Designing a minibinder against a cupin domain protein

The surface in question belongs to a cupin domain-containing protein from the Terrabacteria group. It spans a largely nonpolar helical region and the strands and loops beside it. The binder is an 85-residue miniprotein.

Target sequence: MAFGQILDNPISGERITFRKTAADTDGDLLVIDLELSPDGHVPGAHVHPHQEERFEVLSGAVKFRRGLKTIVGRPGDTVVVPPGAVHRFMNGGAEPARVRVEVRPALRMEELFETAVALAKEGRTSRRGMPHPLDLALFMGNFHAEVRAPLAPAGLVRALMAPLSWLARHKGLDARYRRPIARAPQSRRDARRPRSRALRRA

Starting binder: DDDDADDLFDAFFGLLFGVDDDDDWGDNGDDDNYTEALAILMYKLAMMIYEAIYDDSDINPDERREMKSMIYAMKEELMEMLKQQ

Modelled complex:
Amino acid sequence: MAFGQILDNPISGERITFRKTAADTDGDLLVIDLELSPDGHVPGAHVHPHQEERFEVLSGAVKFRRGLKTIVGRPGDTVVVPPGAVHRFMNGGAEPARVRVEVRPALRMEELFETAVALAKEGRTSRRGMPHPLDLALFMGNFHAEVRAPLAPAGLVRALMAPLSWLARHKGLDARYRRPIARAPQSRRDARRPRSRALRRA
Amino acid sequence: DDDDADDLFDAFFGLLFGVDDDDDWGDNGDDDNYTEALAILMYKLAMMIYEAIYDDSDINPDERREMKSMIYAMKEELMEMLKQQ
Repeated sequence: MAFGQILDNPISGERITFRKTAADTDGDLLVIDLELSPDGHVPGAHVHPHQEERFEVLSGAVKFRRGLKTIVGRPGDTVVVPPGAVHRFMNGGAEPARVRVEVRPALRMEELFETAVALAKEGRTSRRGMPHPLDLALFMGNFHAEVRAPLAPAGLVRALMAPLSWLARHKGLDARYRRPIARAPQSRRDARRPRSRALRRA
Repeated sequence: DDDDADDLFDAFFGLLFGVDDDDDWGDNGDDDNYTEALAILMYKLAMMIYEAIYDDSDINPDERREMKSMIYAMKEELMEMLKQQ
């Protein structure tokens, strides 16, 4: 993603503007501005097992659920979601809301957002933006470091998602998640001799 | 019928991800009964998926063995969770 690039999810009412990318921060941080239409929301409750999210409300109101606690954020308020905390959010009022979100570390959140918006634009989600079960299984598997299902034994969730993913692959739904073999960096361009071979990277 | 599978998926994912639009965002969704209900729904969904795949004539024996392994892993997880009671 490039600085200032916009992802617009017409189904969930989320508009994402990238302010700092993983490339800008060597993977340490992702910063986005998130605009929620009056009906804007994240499609459901979820967990980021390895990332902190910080939400700063810039305008309007945003309703957060973190664990069992409901918080209405207003301009200037900050809500922090630590790694492993179940959370969800939606516009808390009748006007568009804007919130700055910082995600530490960035991981593959940019790809996650791109994929979620693509599924929504392709009509492969519920009316609230949740991917249909087969797409959801592939999505959760591909982004397992970034997002997990809330409130369930992780082993049981994996055991359910495995057969769903298998079925999704048999139906050919997995094309967007396949990586080109040539996607690896040219390991020969920046790692030569002893230093060159030690520095071959993605 | 095919509506039963769709209804079960909707119930499960609505419960798991809290996407029921008519719910007030009050205090709900994390007691022990909720966790057990979710696990039972997960098991029912997996059994339905397994049965649908198992009846597919294009599935080879290696794929059938993998499906059985996934079902056994699920049963073990459910039994372990129920032992905590």

Every structure and outcome here is computed, with binding judged from modelled interfaces and never measured. Each trial edits the parent, the best design up to that point. The starting parent cannot be placed reliably on the target.

Trial 1. What does D21T/I49F do, in a binder loop and helix 2?

Result: Predicted affinity is essentially unchanged, and the parent stays. Neither design has a dependable pose, so there are no contacts to interpret.

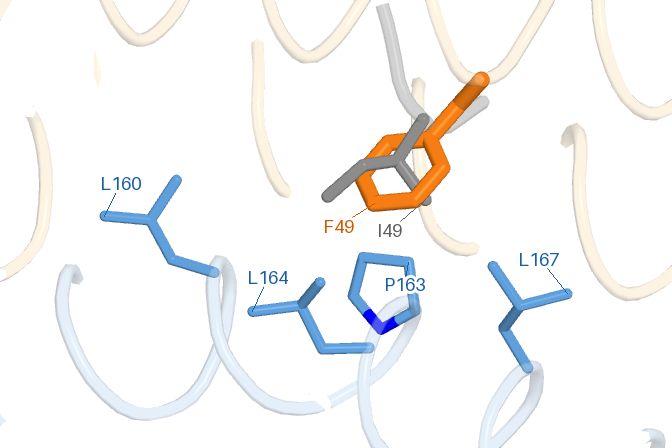
I49F near target Leu160, Pro163, Leu164 and Leu167, with the old side chain gray, the new one orange and target residues blue. In every panel, a dashed line is a polar contact in that particular model; the description keeps to bonds found in a majority of the models.

Trial 2. How does F12L/G18D/M67L fare, across helix 1, the following loop and helix 3?

Result: This is a far better predicted binder and becomes the parent. A defined pose emerges, with binder Leu12 against target Leu160 and binder Leu67 against target Pro163 and Trp166. Binder Asp18 forms a salt bridge and a backbone hydrogen bond with target Arg88. Matching both nonpolar surface and charge may settle the pose, though no single edit can be credited.

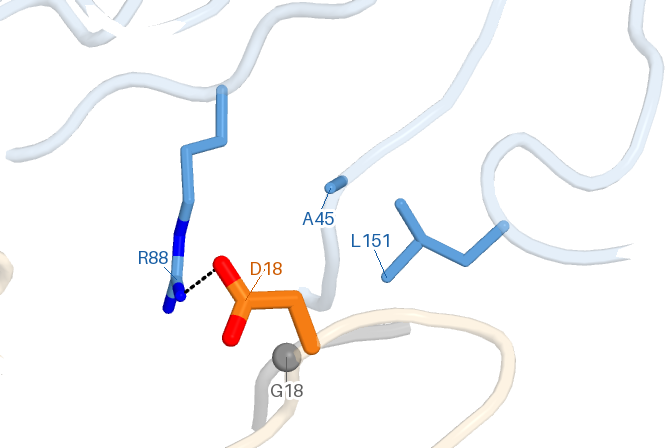
G18D beside target Ala45, Arg88 and Leu151.

Trial 3. What follows from lengthening a loop acid with D21E?

Result: The edit is predicted to be tolerated, without gain, and the parent stands. Binder Asp21 only grazes target Arg128, whereas Glu21 rests against it and forms a salt bridge with target Arg127. An exposed ion pair competes with water, which may explain why it adds so little.

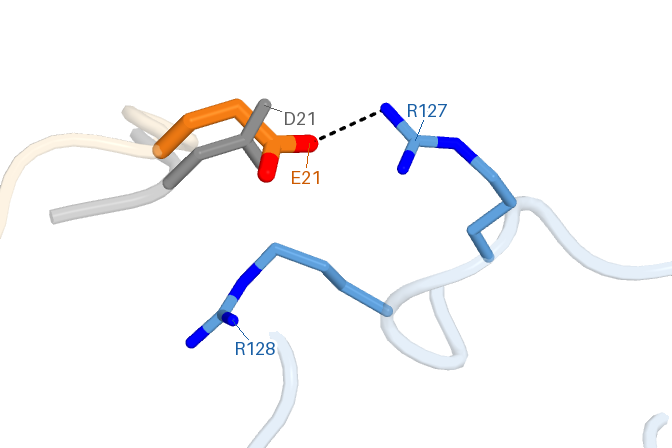
D21E with target Arg127 and Arg128.

Trial 4. What about I49L/M70L, in helices 2 and 3?

Result: The pair is predicted to strengthen binding greatly and is carried forward. Binder Ile49 has no consistent contact, but Leu49 reaches target Pro163. Binder Leu70 keeps methionine's partners, target Ala162, Pro163 and Trp166. Leucine suits helices and is less flexible than methionine, so either edit could improve the fit.

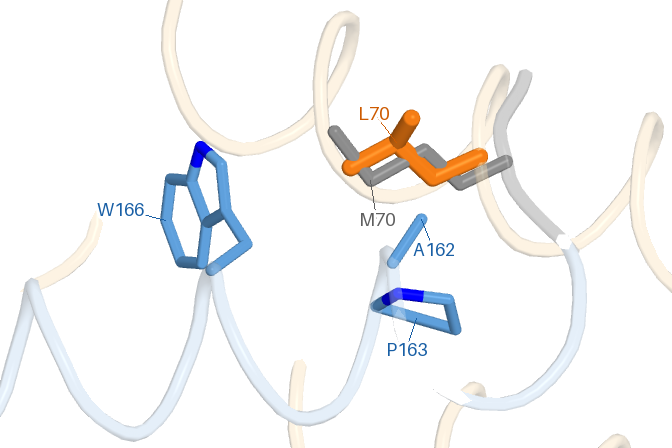
M70L against target Ala162, Pro163 and Trp166.

Trial 5. How does D18E/D21S/A73R compare, in the loop and helix 3?

Result: Predicted affinity is about the same, so the parent is kept. Binder Glu18 retains the backbone hydrogen bond to target Arg88, moves its salt bridge to target Arg65 and touches target Ala45 and Leu151. Binder Ser21 loses the salt bridge Asp21 now makes with target Arg128, and binder Trp25 loses a backbone hydrogen bond to target Arg65. Binder Arg73, like alanine, only brushes target Ala159. Gains and losses may cancel.

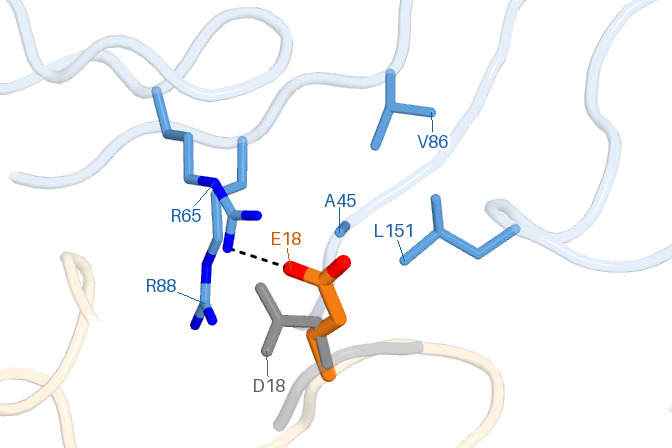
D18E among target Ala45, Arg65, Val86, Arg88 and Leu151.

Trial 6. What happens with L16Q/F17M/D23G, in helix 1 and the loop?

Result: The variant is a much poorer predicted binder and is dropped. In the parent, binder Phe17 nestles among target Met130, Leu136, Met140, Ala149 and Pro150, its backbone hydrogen-bonded to that of target Ala45. The pose now shifts, leaving binder Met17 against target Arg88. Binder Gln16 loses leucine's light contacts, and Gly23 loses aspartate's contact with target Met90. Removing the aromatic anchor is a plausible cause, though it is not isolated.

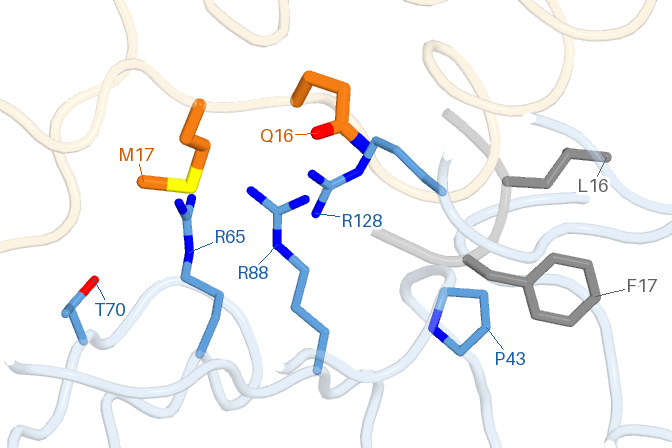
F17M and L16Q, with the old binder laid onto the new pose, near target Pro43, Arg65, Thr70, Arg88 and Arg128.

Trial 7. What is the effect of F9K/F17V/I71V, in helices 1 and 3?

Result: Predicted affinity is far lower, and the edits are discarded. No reliable pose remains. Binder Phe9 normally covers target Pro133 and Leu164, nonpolar partners ill suited to lysine's charge, and valine probably underfills the site of binder Phe17. Binder Ile71 has only marginal contact with target Pro163 to lose.

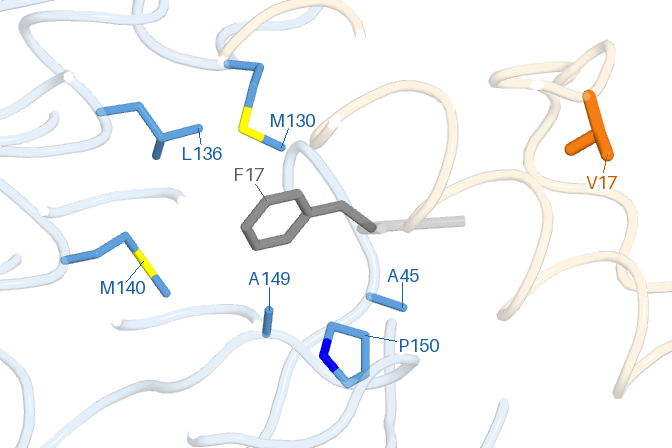
F17V, laid onto the parent's pose, with target Ala45, Met130, Leu136, Met140, Ala149 and Pro150.

Trial 8. How do the larger helix 1 side chains of F13W/L16F fare?

Result: They are expected to hurt badly, and the parent remains. Binder Trp13 keeps phenylalanine's contacts with target Pro133, Leu136 and Met161 and adds target Met130 and Leu160. Binder Phe16 turns light touches into packing against target Ala152 and Leu160, plus a backbone hydrogen bond with target Leu151. Elsewhere, binder Tyr34 leaves target Leu151, and binder Met81 trades target Leu156 for Pro153. The contacts do not readily explain the loss, though crowding is possible.

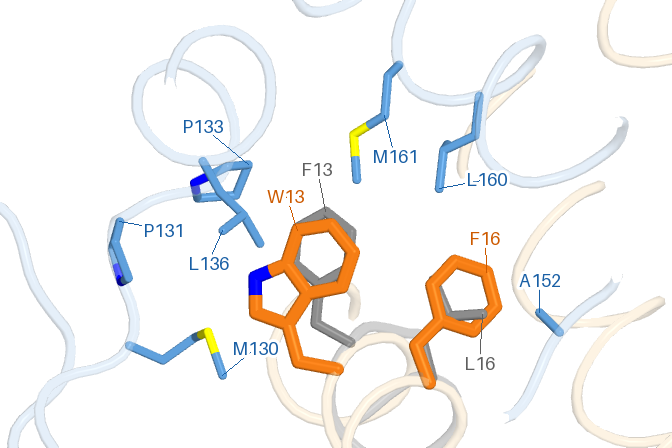
F13W and L16F with target Met130, Pro131, Pro133, Leu136, Ala152, Leu160 and Met161.

Trial 9. What does L70F do in helix 3?

Result: This single edit is predicted to be highly damaging and is rejected. Binder Leu70 fits against target Ala162, Pro163 and Trp166, but with phenylalanine the pose becomes uncertain. Since methionine also fits here, the rigid ring is probably too bulky.

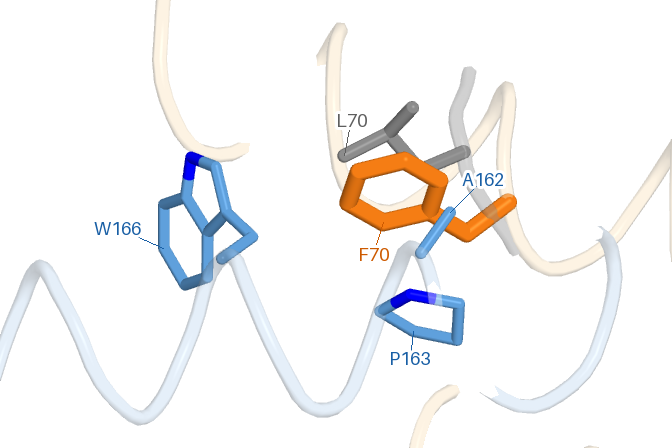
L70F beside target Ala162, Pro163 and Trp166.

Trial 10. What comes of I59V/E63L, in helix 3 and the loop before it?

Result: The pair is predicted to weaken binding sharply and is set aside. In the parent, binder Ile59 contacts target Trp166 and His170, and binder Glu63 lies along the same tryptophan. The variant has no trustworthy pose. Shorter reach at 59 or lost polarity at 63 could be responsible.

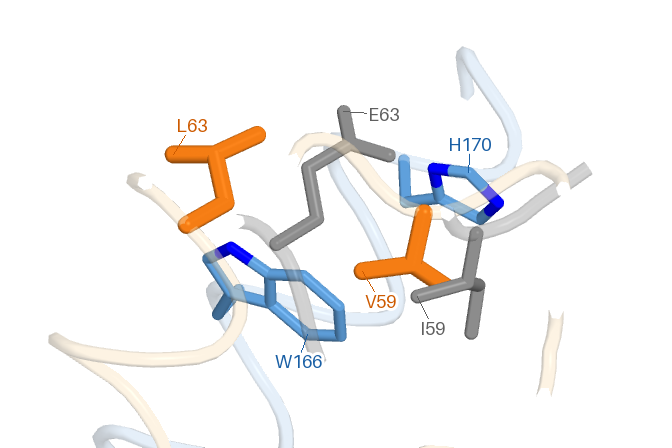
E63L and I59V near target Trp166 and His170.

Trial 11. How does the loop edit D23I compare?

Result: Predicted affinity is higher, making this the new parent. Binder Asp23 touches target Met90, whereas Ile23 lies against target Leu151 and makes a backbone hydrogen bond to target Arg65. Binder Asp18 and Asp21 gain salt bridges to that arginine, and binder Val19 gains a backbone hydrogen bond to target Arg88. Some contacts of binder Asp20 and Trp25 disappear. A nonpolar foothold seems to reseat the loop favorably.

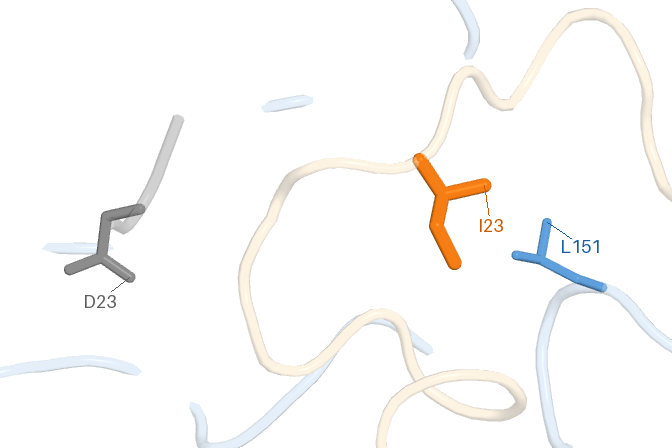
D23I near target Leu151, with the old binder laid onto the new pose.

Trial 12. What about M42F/I59F, in helix 2 and the loop after it?

Result: This is a poorer predicted binder and is not kept. Binder Phe42 meets the same target residues as methionine, Leu156 and Leu160. Binder Phe59 keeps target Trp166 and His170 and adds Leu167, while binder Tyr34 gains a hydrogen bond to the backbone of target Leu151. These contacts leave the decline unexplained.

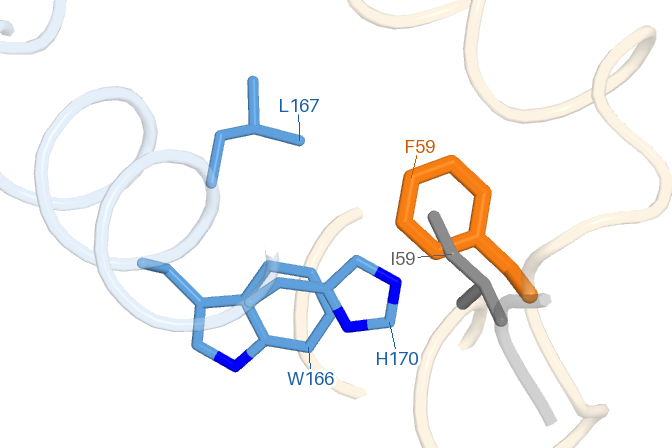
I59F with target Trp166, Leu167 and His170.

Trial 13. What follows from A5L/D20S, in helix 1 and the loop?

Result: Predicted affinity is much lower, so the parent holds. Neither binder position has a steady contact in the parent, and afterwards Ser20 merely skims target Arg128. However, the links that binder Asp18, Val19 and Asp21 gained in trial 11 vanish, although binder Trp25 recovers contacts. The effect may therefore be indirect, through loop shape.

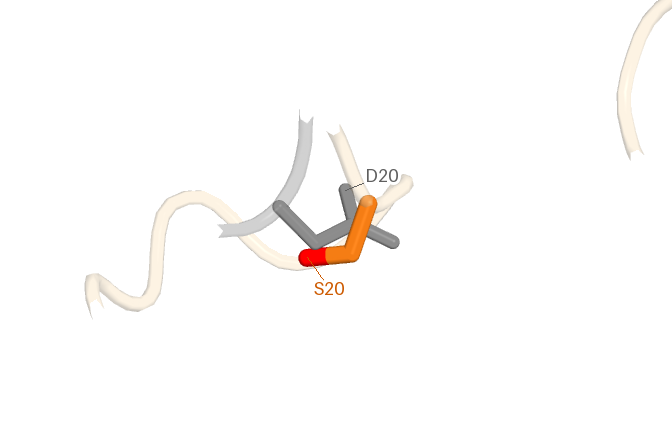
D20S, with no target residue close enough to draw.

Trial 14. How does W25L fare in the loop?

Result: The edit is expected to hurt severely and is dropped. Binder Trp25 spreads across target Ala45, Arg65, Gly67, Val86, His87, Arg88 and Leu151, whereas leucine holds no lasting contact. The broad indole ring evidently spans a surface that leucine cannot.

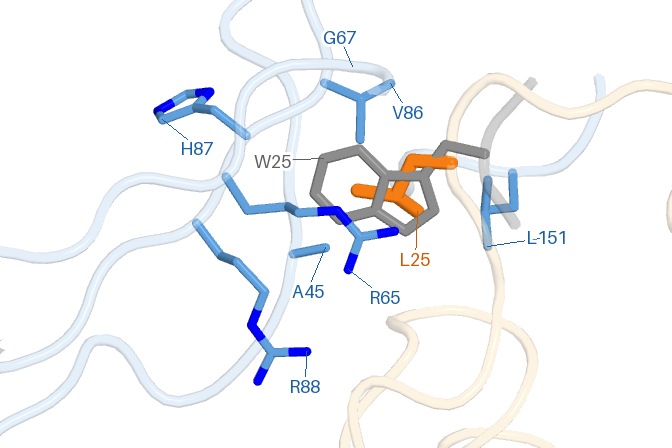
W25L among target Ala45, Arg65, Gly67, Val86, His87, Arg88 and Leu151.

Trial 15. What does I59F/M81F do, just before helix 3 and near its far end?

Result: The pair is predicted to be advantageous and becomes the parent. Binder Phe59 again adds target Leu167, and binder Phe81 extends methionine's contact with target Leu156 to Pro153. Binder Glu63 gains a hydrogen bond to target His170, and the binder Tyr34 hydrogen bond of trial 12 reappears. The contrast with that trial suggests a ring suits position 81 better than 42, though I59F is never tested alone.

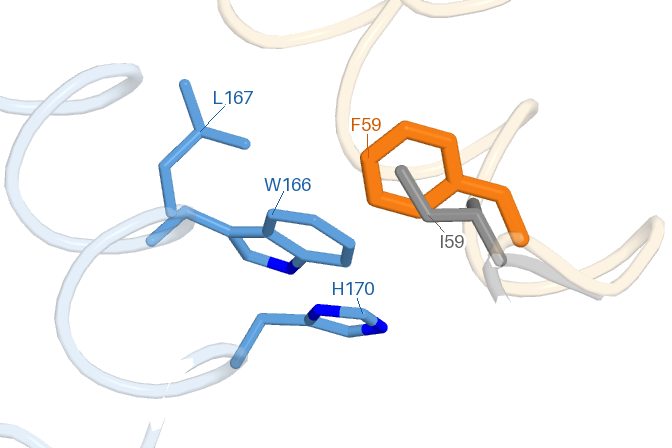
I59F alongside target Trp166, Leu167 and His170.

The best design overall carries F12L/G18D/D23I/I49L/I59F/M67L/M70L/M81F. It is a far better predicted binder than the start, with a confidently modelled interface.

Final binder: DDDDADDLFDALFGLLFDVDDDIDWGDNGDDDNYTEALAILMYKLAMMLYEAIYDDSDFNPDERRELKSLIYAMKEELMEFLKQQ

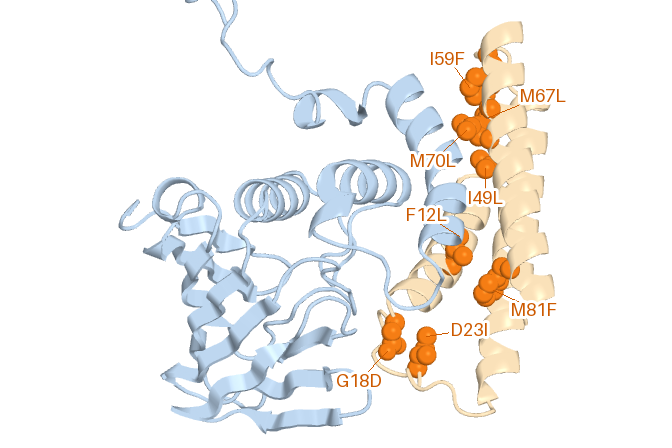
The whole final complex, with the target pale blue, the binder pale orange and side chains that differ from the start as orange spheres.

The predictions favor a broad nonpolar face over the target's helices. Binder Phe9, Phe13 and Phe17 cover the region around target Pro133 and Leu136, while binder leucines at 12, 49, 67 and 70 line the stretch from target Leu160 to Leu167. Phenylalanines at binder 59 and 81 flank this face, with Glu63 beside target His170. In the binder loop, the models favor tryptophan at 25, isoleucine at 23 and acids facing target Arg65 and Arg88, with some latitude at 18 and 21.

They most clearly disfavor leucine at binder 25 and phenylalanine at 70. On the weaker evidence of combined edits, also avoid replacing binder Phe9 or Phe17, enlarging 13, 16 or 42, and making I59V/E63L or A5L/D20S. More contacts alone do not ensure higher predicted affinity.